Q: The target is the addiction module toxin RelE from Planctomycetota: MAYRVEIDRQALKVMAGLPNKIQRQIAERIDSLADDPFPPDAEQIKGQVDIRRIRSGDYRIAYTIRKNILCVLVLRIGDRKDFYRYFDR

The starting nanobody, numbered sequentially along its chain, is: EVQLVESGGGLVQAGGSLRLSCAASGFTLRFVAMYWYRQAPGKEREWVAAISLAGKTYYADSVKGRFTISRDNSKNTVYLQMNSLKPEDTAVYYCNVGGLWDDNGPSDYWGQGTQVTVSS

Folding the sequences together gives this model.
């Protein structure tokens, strides 16, 4: 395991409310970040330095990477509508 | 409120076994990575084992093959089964959740620790 994974409390709360299949799919995507936090489908969020986004079905996962301590922080999880509201303004 | 409570430590002779527990409250451990660390007197805290969000397990070389991390989501508890214990395993063992961040910044949560002493 190359990176330690940490998760924001609000992201954890969203995760806990999702159907079991979706939870498993998101958990597997997040686990892949621990091995390689730079997957080819990751995109930077407009106007947000050092925040990246990946997808799991209709859901988006925002995260940042603290390379100096080998840590991935999952900042937000949400569907398309709710996800980008956090980053407005 | 997030709390982690370790238990199961004690005195055991070399070659023996112990099972440590880490009971979590205030969050569901099913969706976070959980870690075991240990600290011997006069030494830096060192990583021992991890269980990932999807349940993949990782071990430090010094304990691989002897220790097993697991979790029971129904009890919101992480375990460390320690077999073939050696005197060098003597330490305070801590469980840790990958920091639960909020709008106020990072929050690392550690238990108070449980003492493991292995006599020769």
């Amino acid at each position: 395991m190359a990176y330690r994974v940490e998760i924001d409390r609000q992201a954890l709360k969203v995760m806990a409310g999702l159907p079991n299949k979706i939870q498993r799919q998101i958990a597997e995507r997040i686990d892949s970040l621990a091995d390689d936090p730079f997957p080819p489908d990751a995109e930077q969020i407009k106007g947000q330095v050092d925040i990246r986004r990946i997808r799991s079905g209709d859901y988006r996962i925002a995260y940042t990477i603290r390379k100096n301590i080998l840590c991935v922080l999952v900042l937000r999880i949400g569907d398309r509508k709710d996800f980008y509201r956090y980053f407005d303004r | 409120e997030v709390q982690l409570v370790e238990s199961g430590g004690g005195l055991v002779q070399a070659g023996g076994s112990l099972r440590l527990s880490c009971a979590a409250s205030g969050f569901t451990l099913r969706f976070v990575a959980m870690y075991w660390y240990r600290q011997a007197p006069g030494k830096e805290r060192e990583w021992v084992a991890a269980i990932s969000l999807a349940g993949k397990t990782y071990y430090a070389d010094s304990v691989k093959g002897r220790f097993t991390i697991s979790r029971d989501n129904s009890k919101n508890t992480v375990y460390l089964q320690m077999n073939s214990l050696k005197p060098e395993d003597t330490a305070v063992y801590y469980c840790n959740v990958g920091g639960l961040w909020d709008d106020n910044g990072p929050s690392d949560y550690w238990g108070q620790g449980t003492q493991v002493t292995v006599s020769s």

A: The structures here are models, so every effect on binding is a prediction, not a measurement.

Q: What does D108E do in the nanobody's CDR3?

A: The variant is about as good a predicted binder as the start, which remains the parent. Asp108 sits near the like-charged target Glu6, and glutamate presumably preserves that repulsion. Binder Trp101 gains a backbone hydrogen bond with target Ile7, to no clear benefit.

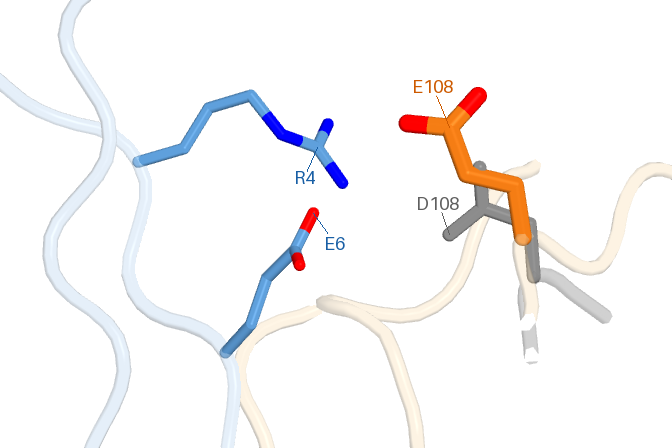
D108E beside target Arg4 and Glu6, with the old side chain gray, the new one orange and target residues blue. The close-ups each come from a single predicted structure, whose polar contacts are dashed; a bond that most other predictions lack is treated as absent in the text.

Q: What about A54Y, in CDR2?

A: It gives a poorer predicted binder. Like alanine, tyrosine touches the target's helical Glu28 and Asp31 and keeps a backbone hydrogen bond to Asp31. It also reaches target Arg24, while binder Tyr58 gains a hydrogen bond to target Asp35. These added contacts leave the decline unexplained.

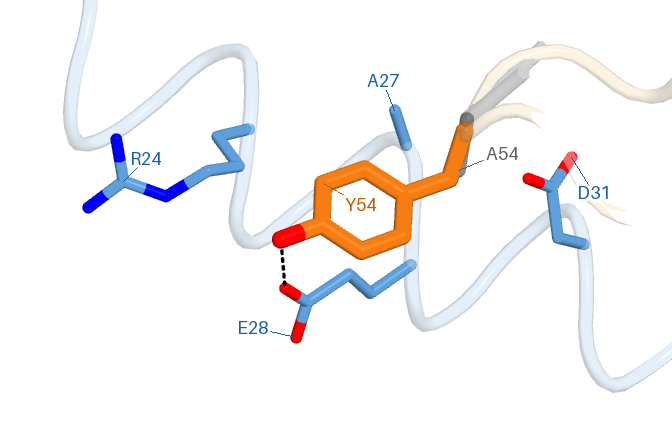
A54Y with target Arg24, Ala27, Glu28 and Asp31.

Q: And L53Y, next door?

A: This is a far poorer predicted binder. Leu53 rests against target Val5, Ala27 and Ile30, with its backbone hydrogen-bonded to Asp31. With tyrosine, no reliable binding pose emerges, perhaps because this nonpolar patch cannot accommodate the ring.

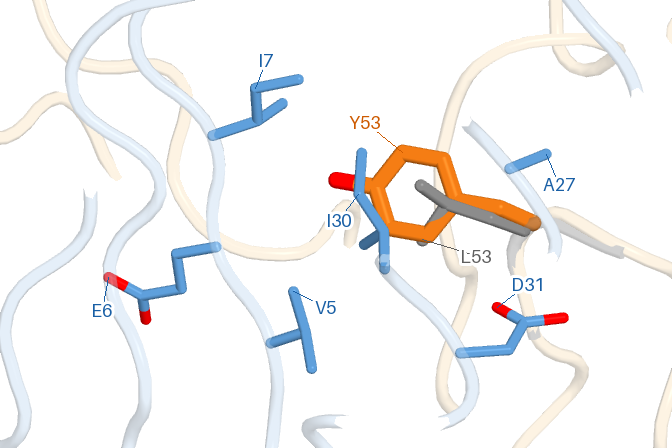
L53Y with target Val5, Ala27, Ile30 and Asp31.

Q: How does A33W+G99R+L100I fare, spanning CDR1 and CDR3?

A: A far better predicted binder results, and it becomes the parent. Ala33 only grazed target Val5, whereas tryptophan covers Met1, Val5, Asp31 and Ala34 and hydrogen-bonds to Asp31. Gly99 made little contact, but arginine forms a salt bridge with target Glu6 and a backbone hydrogen bond with Ile7, despite lying near the like-charged Arg66. Ile100 meets target Arg9 as leucine did, and binder Asp102 gains a salt bridge to that arginine. Filling space and pairing charges probably help, though this variant cannot apportion the credit.

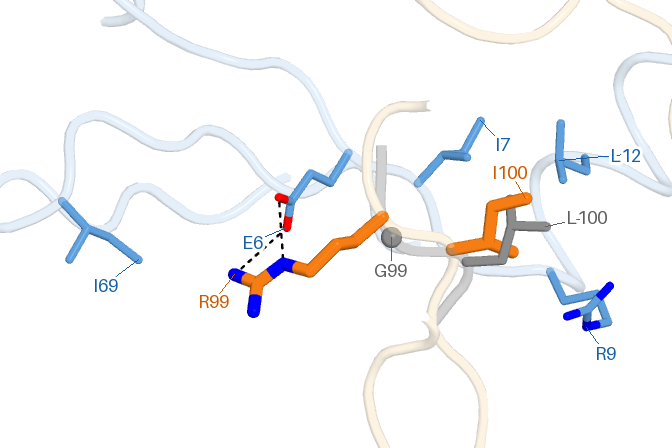
G99R+L100I with target Glu6, Ile7, Arg9 and Leu12.

Q: What happens with L53R?

A: The variant is a much poorer predicted binder. Leucine's fit against target Ala27, Ile30 and Asp31 gives way to an uncertain pose. Although Asp31 is acidic, a long, charged side chain seems ill suited to the nonpolar surface beside it.

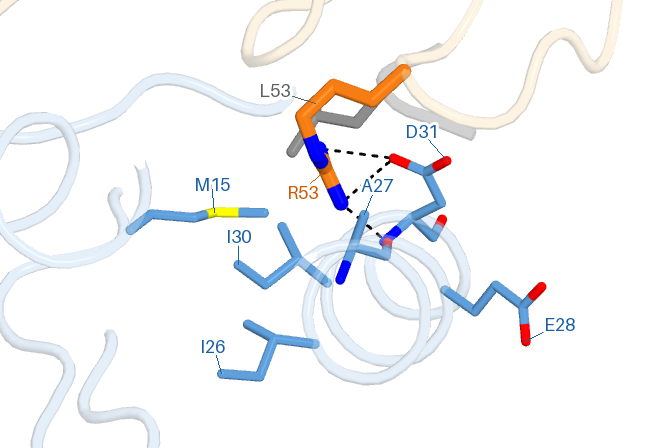
L53R with target Ala27, Glu28, Ile30 and Asp31.

Q: And W101H, in CDR3?

A: Histidine makes it a poorer predicted binder. Trp101 hydrogen-bonds to target Glu6, pairs its backbone with Ile7 and Arg9, and lies against Arg66 and Leu73. The smaller ring only brushes target Ile7, Asp8 and Arg9, suggesting that tryptophan's broad face anchors the loop on these strands.

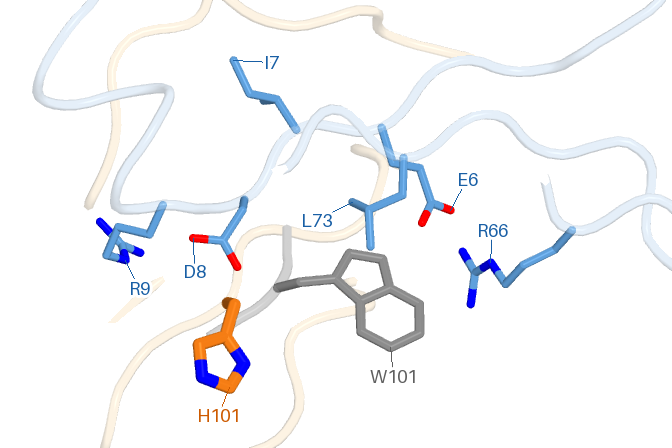
W101H with target Glu6, Ile7, Arg9, Arg66 and Leu73.

Q: What does L53N do?

A: It yields a far poorer predicted binder, with no dependable pose. Asparagine is close to leucine in size but polar, so the patch at target Ala27 and Ile30 appears to need hydrophobicity as well as fit.

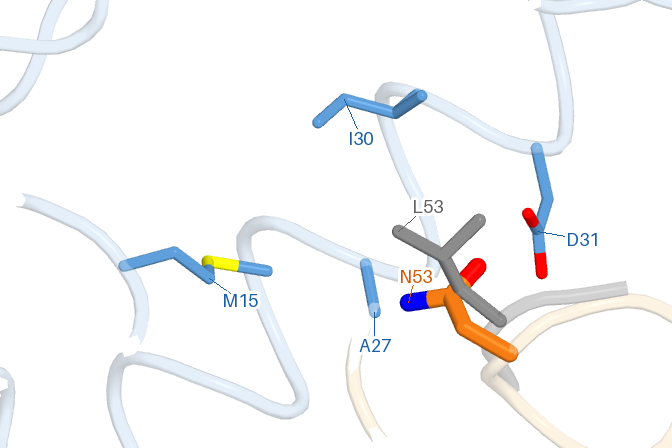
L53N overlaid on the parent's pose, with target Met15, Ala27, Ile30 and Asp31.

Q: How about V32H+Y58N+D102N, one substitution in each CDR?

A: Together they make a much poorer predicted binder. His32, like valine, scarcely reaches the target. Asn58 loses tyrosine's contact with target Met1 and hydrogen bond to Asp35, and neutral Asn102 loses the salt bridge to Arg9. Binder Arg99 and Trp101 also lose their backbone bonds with target Ile7. Any of these losses could contribute.

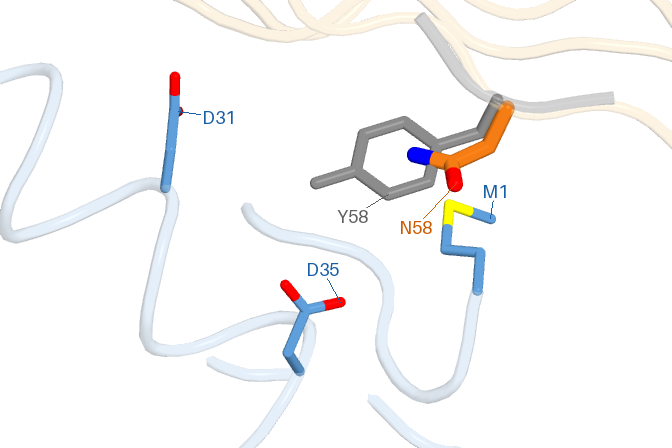
Y58N with target Met1, Asp31 and Asp35.

Q: And F31Y+S52R+L53K, across CDR1 and CDR2?

A: This variant is a far poorer predicted binder and cannot be placed reliably. In the parent, Phe31 lies on target Met15, Ala16 and Gln23, Ser52 hydrogen-bonds to Asp31, and Leu53 covers Ala27 and Ile30. Lysine is a plausible culprit, given the other polar residues at 53, but it is not isolated here.

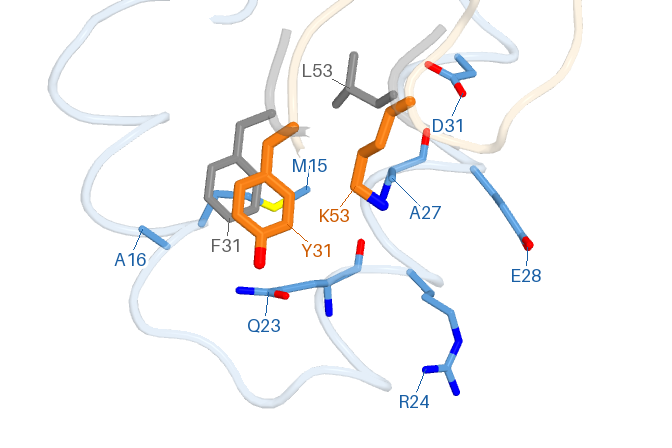
F31Y+L53K overlaid on the parent's pose, with target Met15, Ala16, Gln23, Ala27 and Asp31.

Q: What comes of Y35F+G55A+R99G, again touching every CDR?

A: A much poorer predicted binder. Without its hydroxyl, residue 35 loses a hydrogen bond to the backbone of target Val5, and it no longer leans on Arg4. Ala55, like glycine, only skims target Asp31. Gly99 keeps the backbone bond with target Ile7 but gives up the Glu6 salt bridge. A new bridge from binder Asp108 to target Arg4 apparently cannot compensate.

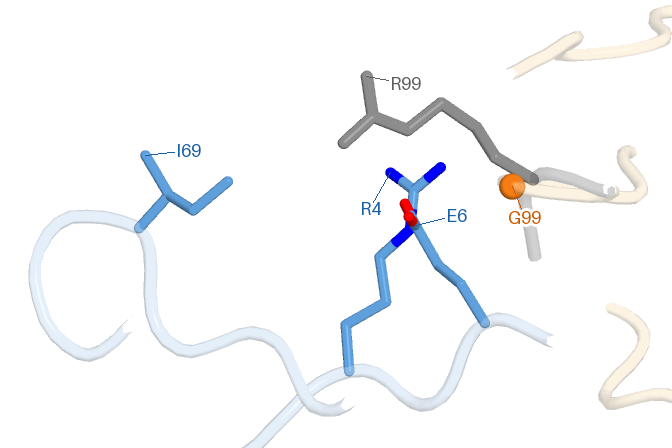
R99G with target Arg4, Glu6 and Ile69.

Q: What about S52A, in CDR2?

A: It is a better predicted binder and becomes the parent. Alanine still touches target Asp31 but drops serine's hydrogen bond, and binder Arg99 is no longer close to target Arg66. The contacts do not settle the cause; the hydroxyl may be dispensable because binder residues 33, 53 and 54 also bond to Asp31.

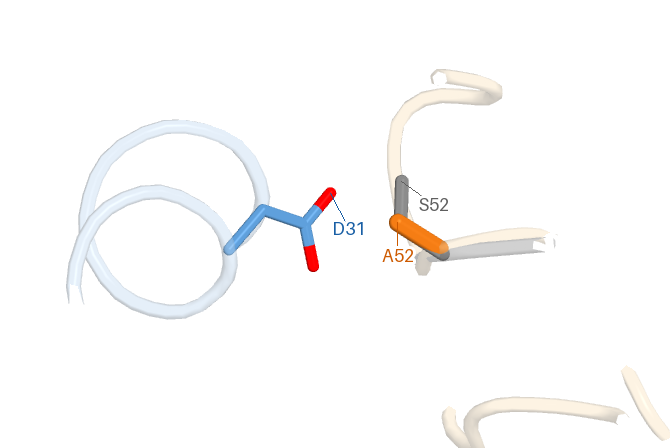
S52A with target Asp31.

Q: And N96D, at the base of CDR3?

A: Aspartate gives a far poorer predicted binder. The hydrogen bond to target Arg4 becomes a salt bridge, while binder Arg99 loses its backbone bond with target Ile7. Possibly, shielding a charge from water here costs more than the pairing returns.

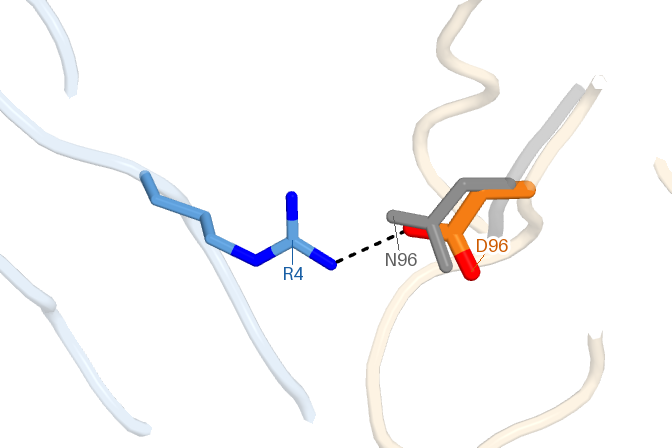
N96D with target Arg4.

Q: How does Y58T fare, in CDR2?

A: The result is a poorer predicted binder. Tyrosine touches target Met1 and hydrogen-bonds to Asp35, while threonine makes no lasting contact. Binder Trp33, Tyr35 and Ala50 also lose touch with Met1. As with asparagine, the side chain seems too short.

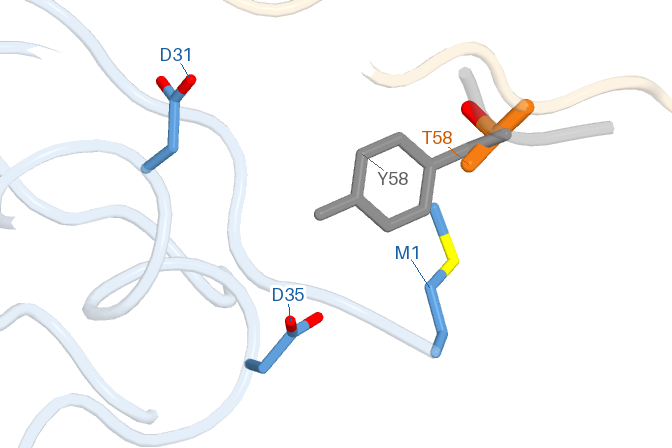
Y58T with target Met1, Asp31 and Asp35.

Q: What does R99G do alone?

A: By itself it makes a far poorer predicted binder. The backbone bond with target Ile7 survives, but the packing and salt bridge with Glu6 vanish, as does binder Asp102's bridge to target Arg9. This isolates the value of Arg99, which may also steady CDR3.

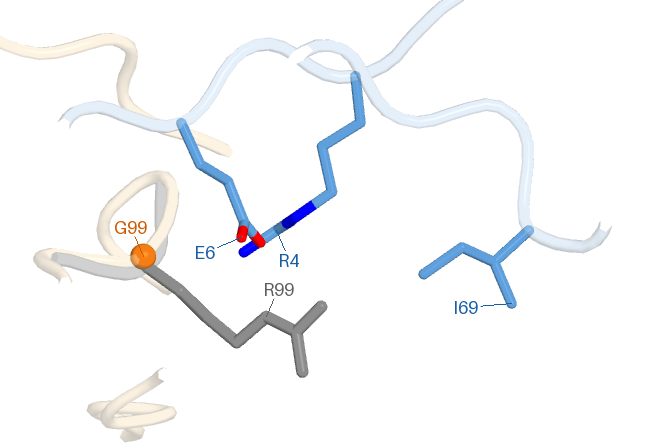
R99G with target Arg4, Glu6 and Ile69.

Q: And I100V+S107L, both in CDR3?

A: The pair produces a much poorer predicted binder. Val100 keeps isoleucine's contacts with target Arg9 and Leu12, and Leu107, like serine, hardly meets Arg9. Binder Arg99 now lies near target Arg4 and Arg66, which may add repulsion, but the contacts do not clearly explain so large a drop.

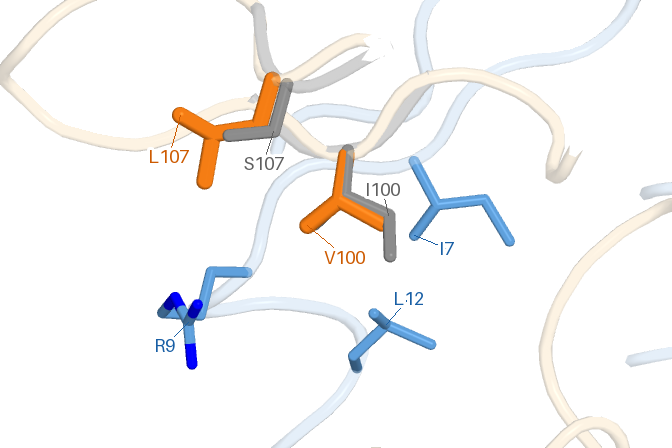
I100V+S107L with target Ile7, Arg9 and Leu12.

Q: What about V32L+L53I, in CDR1 and CDR2?

A: This is a better predicted binder and is carried forward. Leu32 packs against target Leu12, which valine only brushed. Ile53 retains leucine's contacts with target Ala27, Ile30 and Asp31. Binder Val97 gains a backbone hydrogen bond to target Arg4, though several contacts with Met1 disappear. A snugger hydrophobic fit may be responsible, but neither substitution is tested alone.

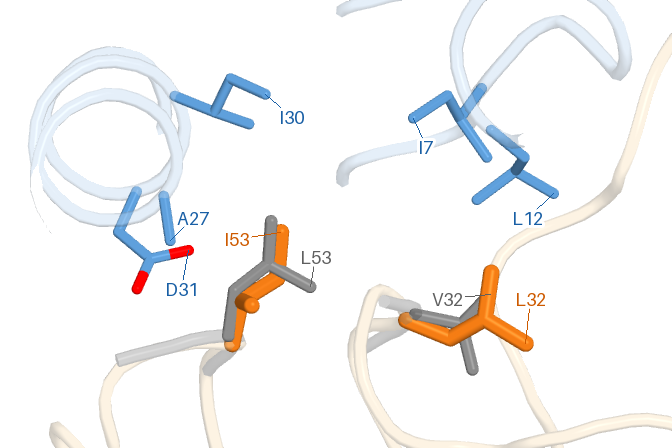
V32L+L53I with target Ile7, Leu12, Ala27, Ile30 and Asp31.

Q: Which design is best overall?

A: That last variant, a far better predicted binder than the start, carries V32L+A33W+S52A+L53I+G99R+L100I: EVQLVESGGGLVQAGGSLRLSCAASGFTLRFLWMYWYRQAPGKEREWVAAIAIAGKTYYADSVKGRFTISRDNSKNTVYLQMNSLKPEDTAVYYCNVGRIWDDNGPSDYWGQGTQVTVSS

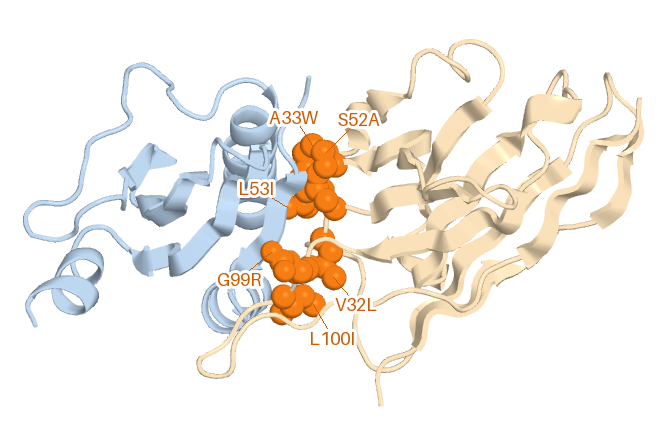
The final complex, target pale blue and binder pale orange, with side chains that differ from the start as orange spheres.

Q: What does this target want from a binder?

A: Along the target's strands, the predictions favor Arg99 paired with Glu6, Trp101 reaching Leu73, and backbone bonds from both to Ile7. Neutral Asn96 suits target Arg4. The best design also keeps Tyr35 bonded to target Val5 and Asp102 paired with Arg9, though neither is varied alone.

On the target's helices, they favor leucine or isoleucine at binder position 53 against Ala27 and Ile30, small alanines at 52 and 54 beside Asp31, and Tyr58 reaching Asp35. Binder Phe31, Leu32, Trp33 and Ile100 add hydrophobic cover, although their individual worth is unresolved.

The predictions argue against polar, charged or aromatic residues at 53, tyrosine at 54, aspartate at 96, and shrinking 58, 99 or 101.